# A nanobody against an ArsR family regulator

The surface this nanobody is meant to cover combines a helix, short strands and neighbouring loops. It belongs to an ArsR family transcriptional regulator from an unclassified Candidatus Bathyarchaeota archaeon.

Target sequence: MKITIDDEILAIYEDLPEVFKLGDVRERIKKKIPLPTLHVNLERMIKVGLISRIEIPNKKTRRYHRNFKNLKEWFEVCVVKPLKEKRKEETIKV

Starting nanobody: DVQLQASGGGSVQAGGSLRLSCVASQNVTNFMQSGWYRQVPGSQRERVALIFRGRSAYAGSVEGRFTISRDNAKNSIYLQMNNLKPEDSAVYYCRAINYYSYWGQGTQVTVSS

This is the structural model for those sequences.
């Protein structure tokens, strides 16, 4: 996998509020992560489906939705099931 | 913004089936996530099924017995519940998420031995 997400951020994933702000991540991790690095990690989490960006009307603050209860649920929905679907599509008829 | 109308609850004997329906006032394709939750008195609501990016997931206690689906033409989300057990008795709620989280009203499911 060419997408890398900080292990400490992943470790607190299931402890995040269902709707959260960048500050919620920062207050739950032990190490200080520079703001640009934190944004990169959140974008990577969006790309792999762990979270979604929420565009709330009339609000300028960036909000995110934690898409799954935990990493296990994410893995099943976003990794395992797509691989099974891809294998079905690649089945070769003899 | 979004109105969700849940229906289809009722009483059934163990081993029976029910189909819950949830009609949305907006196009169901606009939701980031849709799901069904259930709650027994004194407990928190538990998610039993979800749809995310066209994929479904289930709580372990209902896997293989429940199926969540979406009908875009009828603007509806369904929960097909087969092989029902007394422990499935609960109030069931549909949920939809876009910018905000929306809940349908509960529909009671009662499964007798």
């Amino acid at each position: 996998m060419k997408i890398t997400i900080d292990d400490e951020i992943l470790a607190i994933y299931e402890d995040l509020p269902e709707v959260f702000k960048l500050g919620d991540v920062r207050e739950r991790i032990k190490k200080k992560i520079p703001l640009p690095t934190l944004h990169v990690n959140l974008e990577r989490m969006i790309k792999v489906g762990l979270i979604s960006r929420i565009e709330i009307p009339n609000k300028k603050t960036r909000r995110y939705h934690r898409n799954f209860k935990n990493l296990k649920e994410w893995f099943e929905v976003c990794v395992v099931k797509p691989l099974k679907e891809k294998r079905k599509e690649e089945t070769i008829k003899v | 913004d979004v109105q969700l109308q849940a229906s289809g609850g009722g009483s059934v004997q163990a081993g029976g089936s029910l189909r819950l329906s949830c009609v949305a006032s907006q196009n169901v394709t606009n939701f980031m996530q849709s799901g069904w939750y259930r709650q027994v008195p004194g407990s928190q609501r538990e998610r039993v099924a979800l749809i995310f990016r066209g994929r479904s997931a289930y709580a372990g206690s209902v896997e293989g017995r429940f199926t969540i689906s979406r009908d875009n033409a009828k603007n509806s989300i369904y929960l097909q519940m087969n092989n029902l057990k007394p422990e499935d008795s609960a109030v069931y709620y549909c949920r939809a998420i876009n910018y905000y989280s929306y809940w349908g009203q509960g529909t009671q499911v009662t499964v007798s031995s």

The structures and outcomes here all come from computation, not measurement. Numbering runs sequentially along each chain rather than following an antibody scheme. Every change is made in the binder, and each variant is compared with the working design, the best so far.

## The binder's CDR loops

The starting nanobody has no reliable modelled position on the target, so its residues have no contacts to describe. Does L50I+Y100N, in CDR2 and CDR3, lose affinity?

Prediction: No, expected affinity is about the same. Branching the aliphatic side chain differently and replacing a ring with an amide leave the pose uncertain. The starting sequence remains the working design.

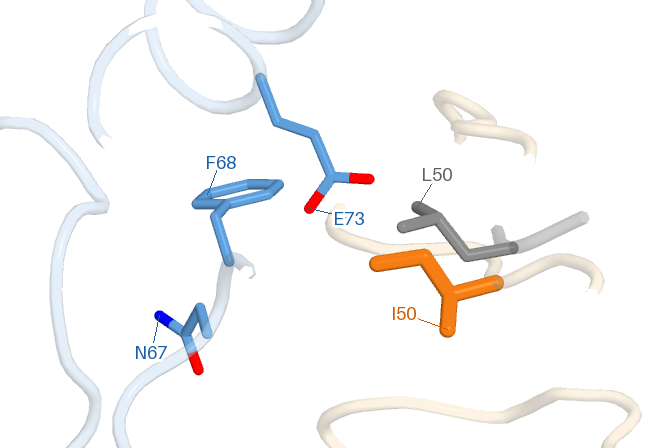
L50I beside target N67, F68 and E73, with the old side chain gray, the new one orange and target residues blue. Dashes in these pictures mark polar contacts in a single prediction; the text counts only contacts that most of the models share.

Does L50I+R55K, both in CDR2, improve complementarity with the target?

Prediction: No, modelled binding worsens. Both changes are conservative, with lysine keeping the positive charge, and no dependable contacts emerge to explain the decline.

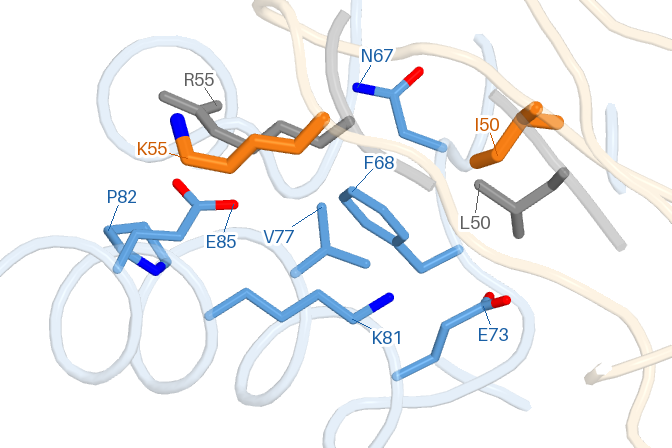
L50I and R55K with target F68, V77, K81 and E85.

Does the design survive Q33R+R95L, in CDR1 and CDR3, without harm?

Prediction: No, expected binding weakens. The pair effectively moves a positive charge from CDR3 to CDR1, and the binder still has no settled position.

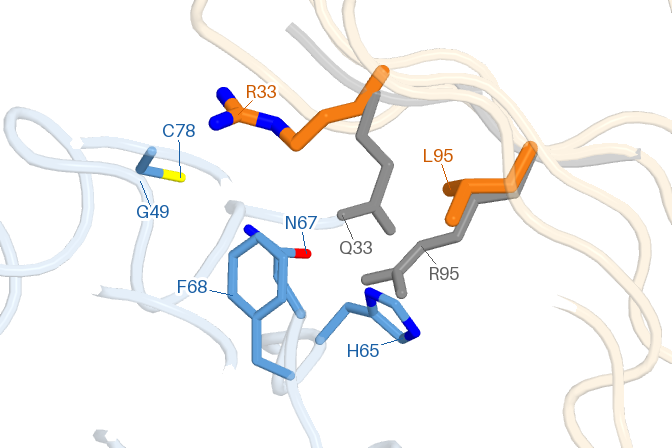
Q33R and R95L with target H65, N67 and F68, the old binder laid onto the new pose.

Is F52L+R95Y, in CDR2 and CDR3, a downgrade from the working design?

Prediction: Yes, a downgrade. CDR2 gives up an aromatic ring and CDR3 trades a charge for one, but the model is too uncertain to show which matters.

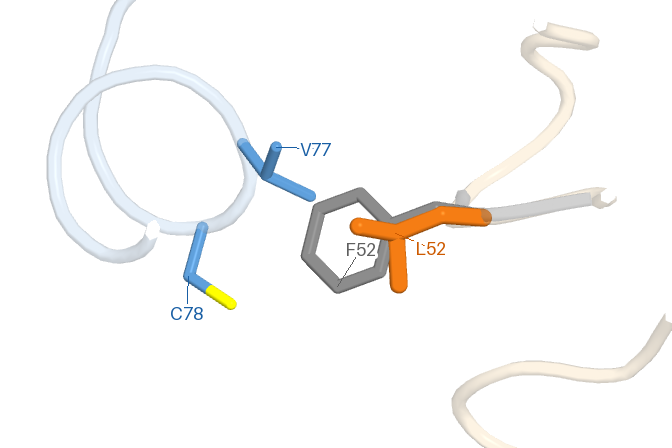
F52L with target V77 and C78, the old binder laid onto the new pose.

Is F52N+S56Y, within CDR2, a help, a hindrance or neither?

Prediction: A hindrance. Making position 52 polar and position 56 bulky yields no credible interface.

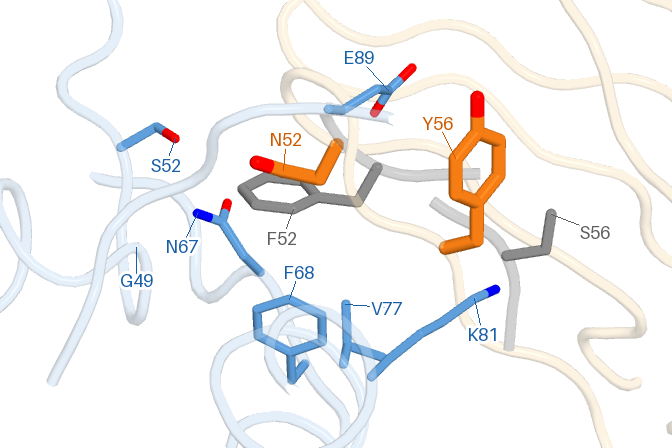
F52N and S56Y with target G49, F68, V77 and K81.

What does R53L+A57K, also within CDR2, do to binding strength?

Prediction: Computed binding strength decreases. The positive charge shifts along the loop, and the placement stays unresolved.

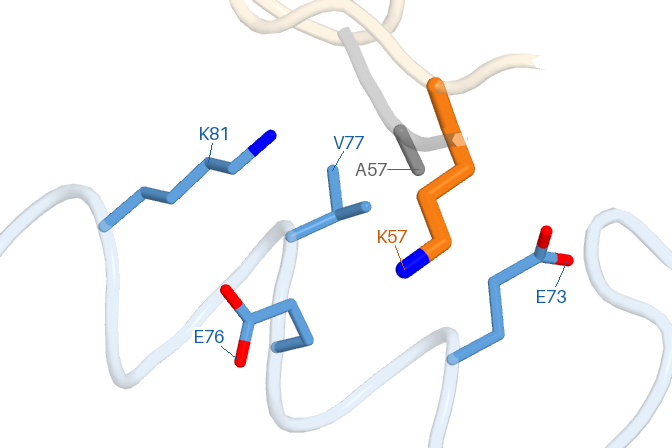
A57K with target E73, E76, V77 and K81.

Does R53W+Y100G, in CDR2 and CDR3, lose affinity?

Prediction: Yes, expected affinity falls. Tryptophan offers a broad packing surface and glycine adds flexibility, but no trustworthy pose results.

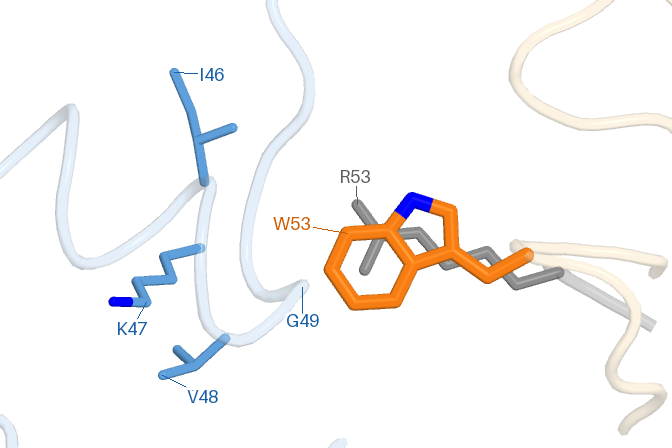
R53W with target I46, K47, V48 and G49.

Does R53H+I97N, in CDR2 and CDR3, improve complementarity?

Prediction: No, modelled binding worsens, again without reliable contacts. Leucine, tryptophan and histidine at binder position 53 have all accompanied declines, though always alongside another change.

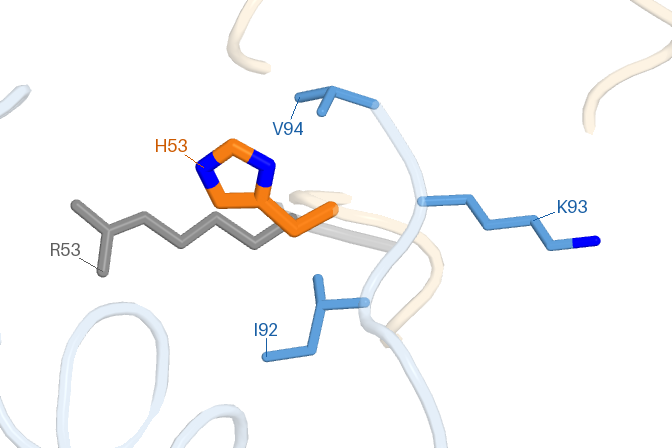
R53H with target I92, K93 and V94, the old binder laid onto the new pose.

Does the design come through L50Y+A57V, both in CDR2, intact?

Prediction: Yes, expected binding is about level. The larger side chains do not settle the pose, and neither is kept.

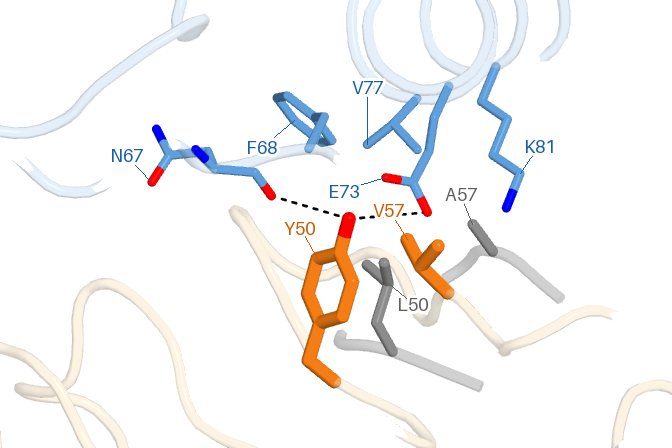
L50Y and A57V with target N67, F68, E73 and V77.

Should R55H+S56G, at adjacent CDR2 positions, count as a downgrade?

Prediction: No, a large upgrade, and it becomes the working design. The binder now docks convincingly. Its H55 rests against K81, P82 and E85 of the target's helix, while its G56 backbone hydrogen-bonds to target K81.

A compact, mostly neutral histidine may suit the neighbourhood of that lysine better than arginine, and glycine may let the loop bend closer. The two contributions cannot be separated.

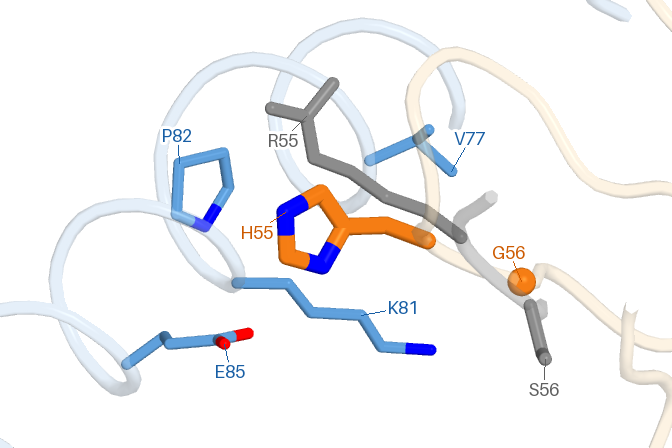
R55H and S56G with target V77, K81, P82 and E85.

## The binder's loops and the target's strands

In CDR3, binder Y99 shares a backbone-to-backbone hydrogen bond with target E55, just past a strand, while binder S101 has no lasting contact. Is Y99D+S101L a help, a hindrance or neither?

Prediction: A help, and both changes are carried forward. D99 keeps the backbone bond, which evidently needs no ring, and L101 grazes target V19 and H65. Binder R53 loses a hydrogen bond to the backbone of target K47. Leucine may add useful nonpolar surface, but such light contact does not fully explain the gain.

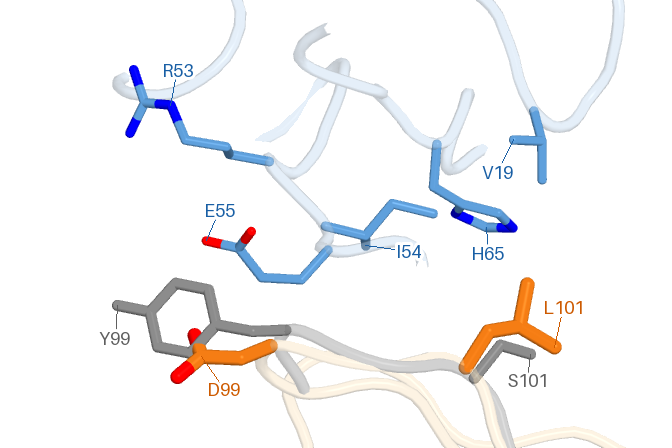
Y99D and S101L with target V19, I54, E55 and H65.

Binder F52 in CDR2 nestles against target G49, F68, V77 and C78, and binder D99 holds the backbone bond to target E55. How does F52P+D99K affect binding strength?

Prediction: Computed binding strength drops sharply, and the pose becomes unreliable. Proline removes the aromatic ring from a hydrophobic patch and constrains the loop, a plausible cause. The charge reversal at position 99 may also contribute.

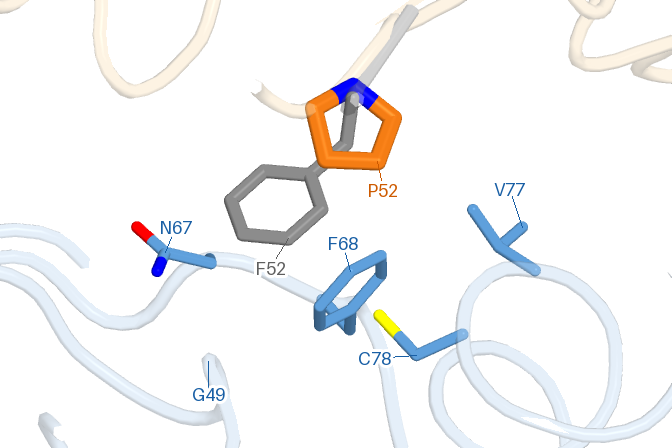
F52P with target G49, F68, V77 and C78.

## The binder's loops and the target's helix

Binder F52 covers that patch, where helix meets loops, and binder G56 bonds through its backbone to target K81. Does F52Y+G56E lose affinity?

Prediction: No, expected affinity is roughly preserved, and the working design stays. Y52 touches target F68, V77 and C78 but not G49, and E56 retains the backbone bond. In the binder's framework, Y37 now lies against target E18, and R47 hydrogen-bonds to the backbone of target N67. These additions bring no net gain, and glutamate forms no salt bridge with target K81.

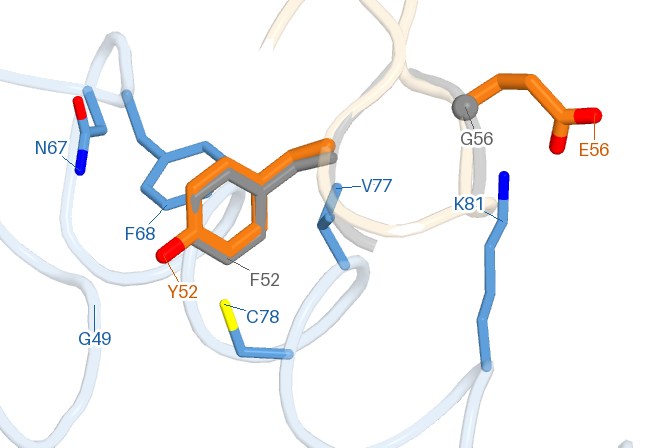
F52Y and G56E with target F68, V77, C78 and K81.

Binder Q33 in CDR1 hydrogen-bonds to the backbone of target N67, and binder F52 still occupies the hydrophobic patch. Does Q33N+F52Y improve complementarity?

Prediction: Yes, modelled binding improves, giving a new working design. N33 hydrogen-bonds to target S52 and N67, while Y52 covers target G49, F68, V77 and C78. The framework contacts of binder Y37 and R47 appear again.

The shorter amide may fit its polar partners better. Because F52Y was roughly neutral alongside G56E, N33 is a plausible contributor, but neither change is tested alone.

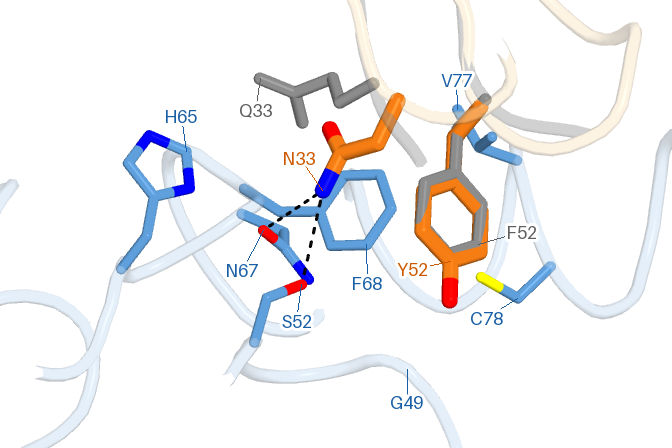
Q33N and F52Y with target S52, N67, F68, V77 and C78.

Binder H55 now lies against target K81, P82 and E85 and hydrogen-bonds to E85, while binder G56 keeps its backbone bond to K81. Does binding survive H55V+G56T intact?

Prediction: No, expected binding weakens. T56 keeps the backbone bond, but V55 touches only target V77 and K81. Binder A57 also loses its packing on target E73, as does binder R95 on target H65. Valine cannot replace histidine's side-chain hydrogen bond, which probably matters, though threonine may share the cost.

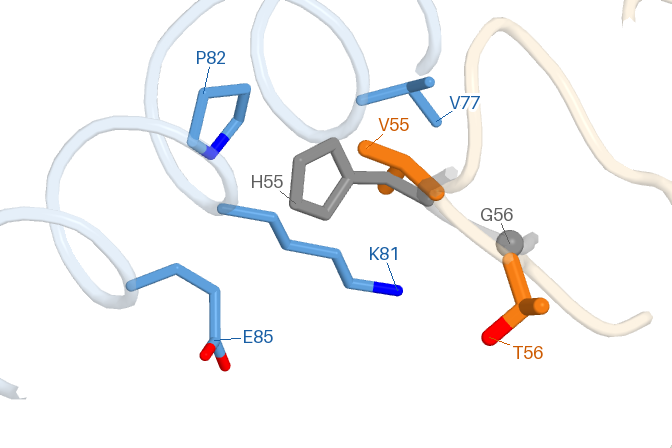
H55V and G56T with target V77, K81, P82 and E85.

With binder Y52 on the hydrophobic patch and binder G56 bonded to target K81, is Y52L+G56R a downgrade?

Prediction: Yes, a severe one, with no dependable pose left. Leucine may cover the patch less well than a flat ring, and arginine could be repelled by target K81. Either or both could be responsible.

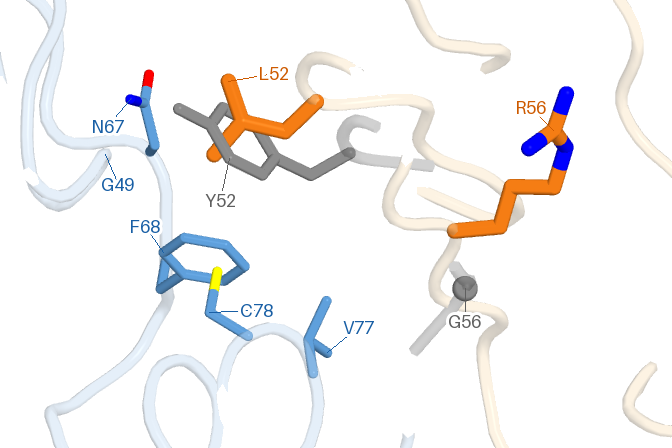
Y52L and G56R with target G49, F68, V77 and C78.

Binder G56 bonds to target K81, while binder I97 in CDR3 leans on target H65 in a strand. Does G56S+I97F help, hinder or do neither?

Prediction: It hinders. S56 preserves the backbone bond, and F97 touches both H65 and N67 of the target. However, binder N33 loses its hydrogen bond to N67, and binder R95 loses its hydrogen bond and packing with H65. The larger ring may crowd out these neighbours, although serine's effect is not isolated.

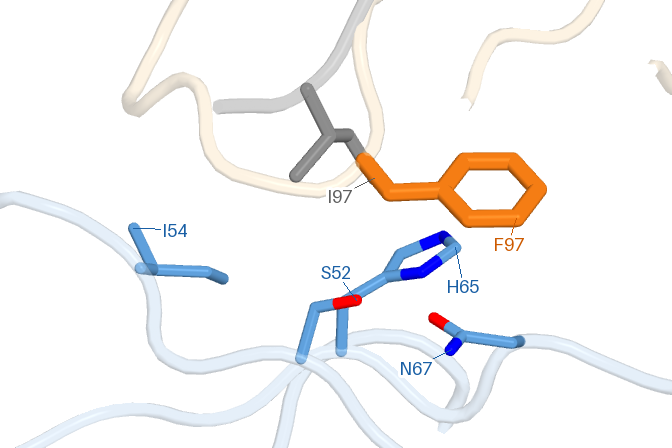
I97F with target S52, I54, H65 and N67.

Binder Y52 covers target G49, F68, V77 and C78, and binder H55 contacts target K81, P82 and E85. What is the impact of Y52F+H55V on binding strength?

Prediction: Computed binding strength decreases. F52 keeps the patch and also touches target N67. V55 again reaches only target V77 and K81, and binder A57 again loses contact with target E73. The same losses in both H55V variants point toward histidine's removal as the likelier cause.

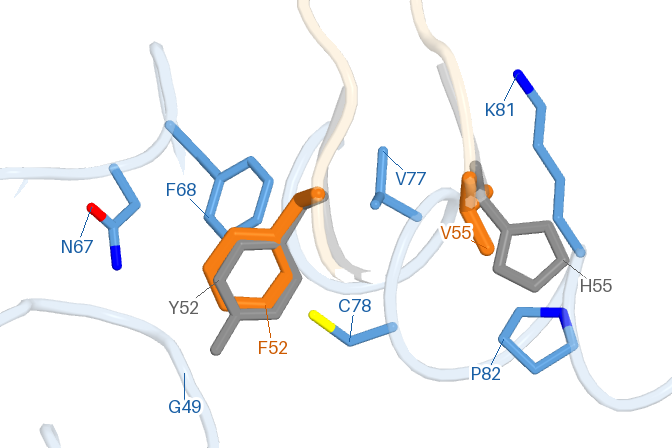
Y52F and H55V with target F68, V77, K81 and P82.

## The whole interface

The best design carries Q33N+F52Y+R55H+S56G+Y99D+S101L. It has a confidently modelled interface and is predicted to bind far better than the starting nanobody.

Final sequence: DVQLQASGGGSVQAGGSLRLSCVASQNVTNFMNSGWYRQVPGSQRERVALIYRGHGAYAGSVEGRFTISRDNAKNSIYLQMNNLKPEDSAVYYCRAINDYLYWGQGTQVTVSS

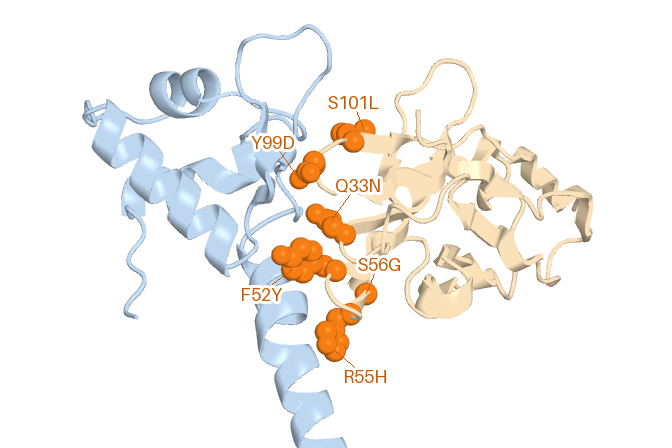
The final complex, with the target pale blue, the binder pale orange and side chains that differ from the start shown as orange spheres.

Along the helix, the predictions favor tyrosine or phenylalanine at binder position 52, covering target G49, F68, V77 and C78, with binder L50 also against F68. They favor a compact hydrogen-bonding histidine at position 55, facing target E85. Position 56 bonds to target K81 through its backbone, and no replacement variant there improves on the glycine design.

Around the strands, they favor a short amide at binder position 33 for target S52 and N67, and a moderately sized aliphatic residue at 97 against target H65. Binder R95 bonds to H65 and forms a salt bridge with target E18. Binder D99 and Y100 meet target E55, and binder L101 ends up against target I54. The framework contributes too, with binder Y37 on target E18 and binder R47 forming a salt bridge with target E73.

Since every variant pairs two changes, the cautions are inferences. The predictions argue against a nonaromatic residue at binder position 52, valine at 55 and a bulky ring at 97, and possibly against positive charge at 56 or 99.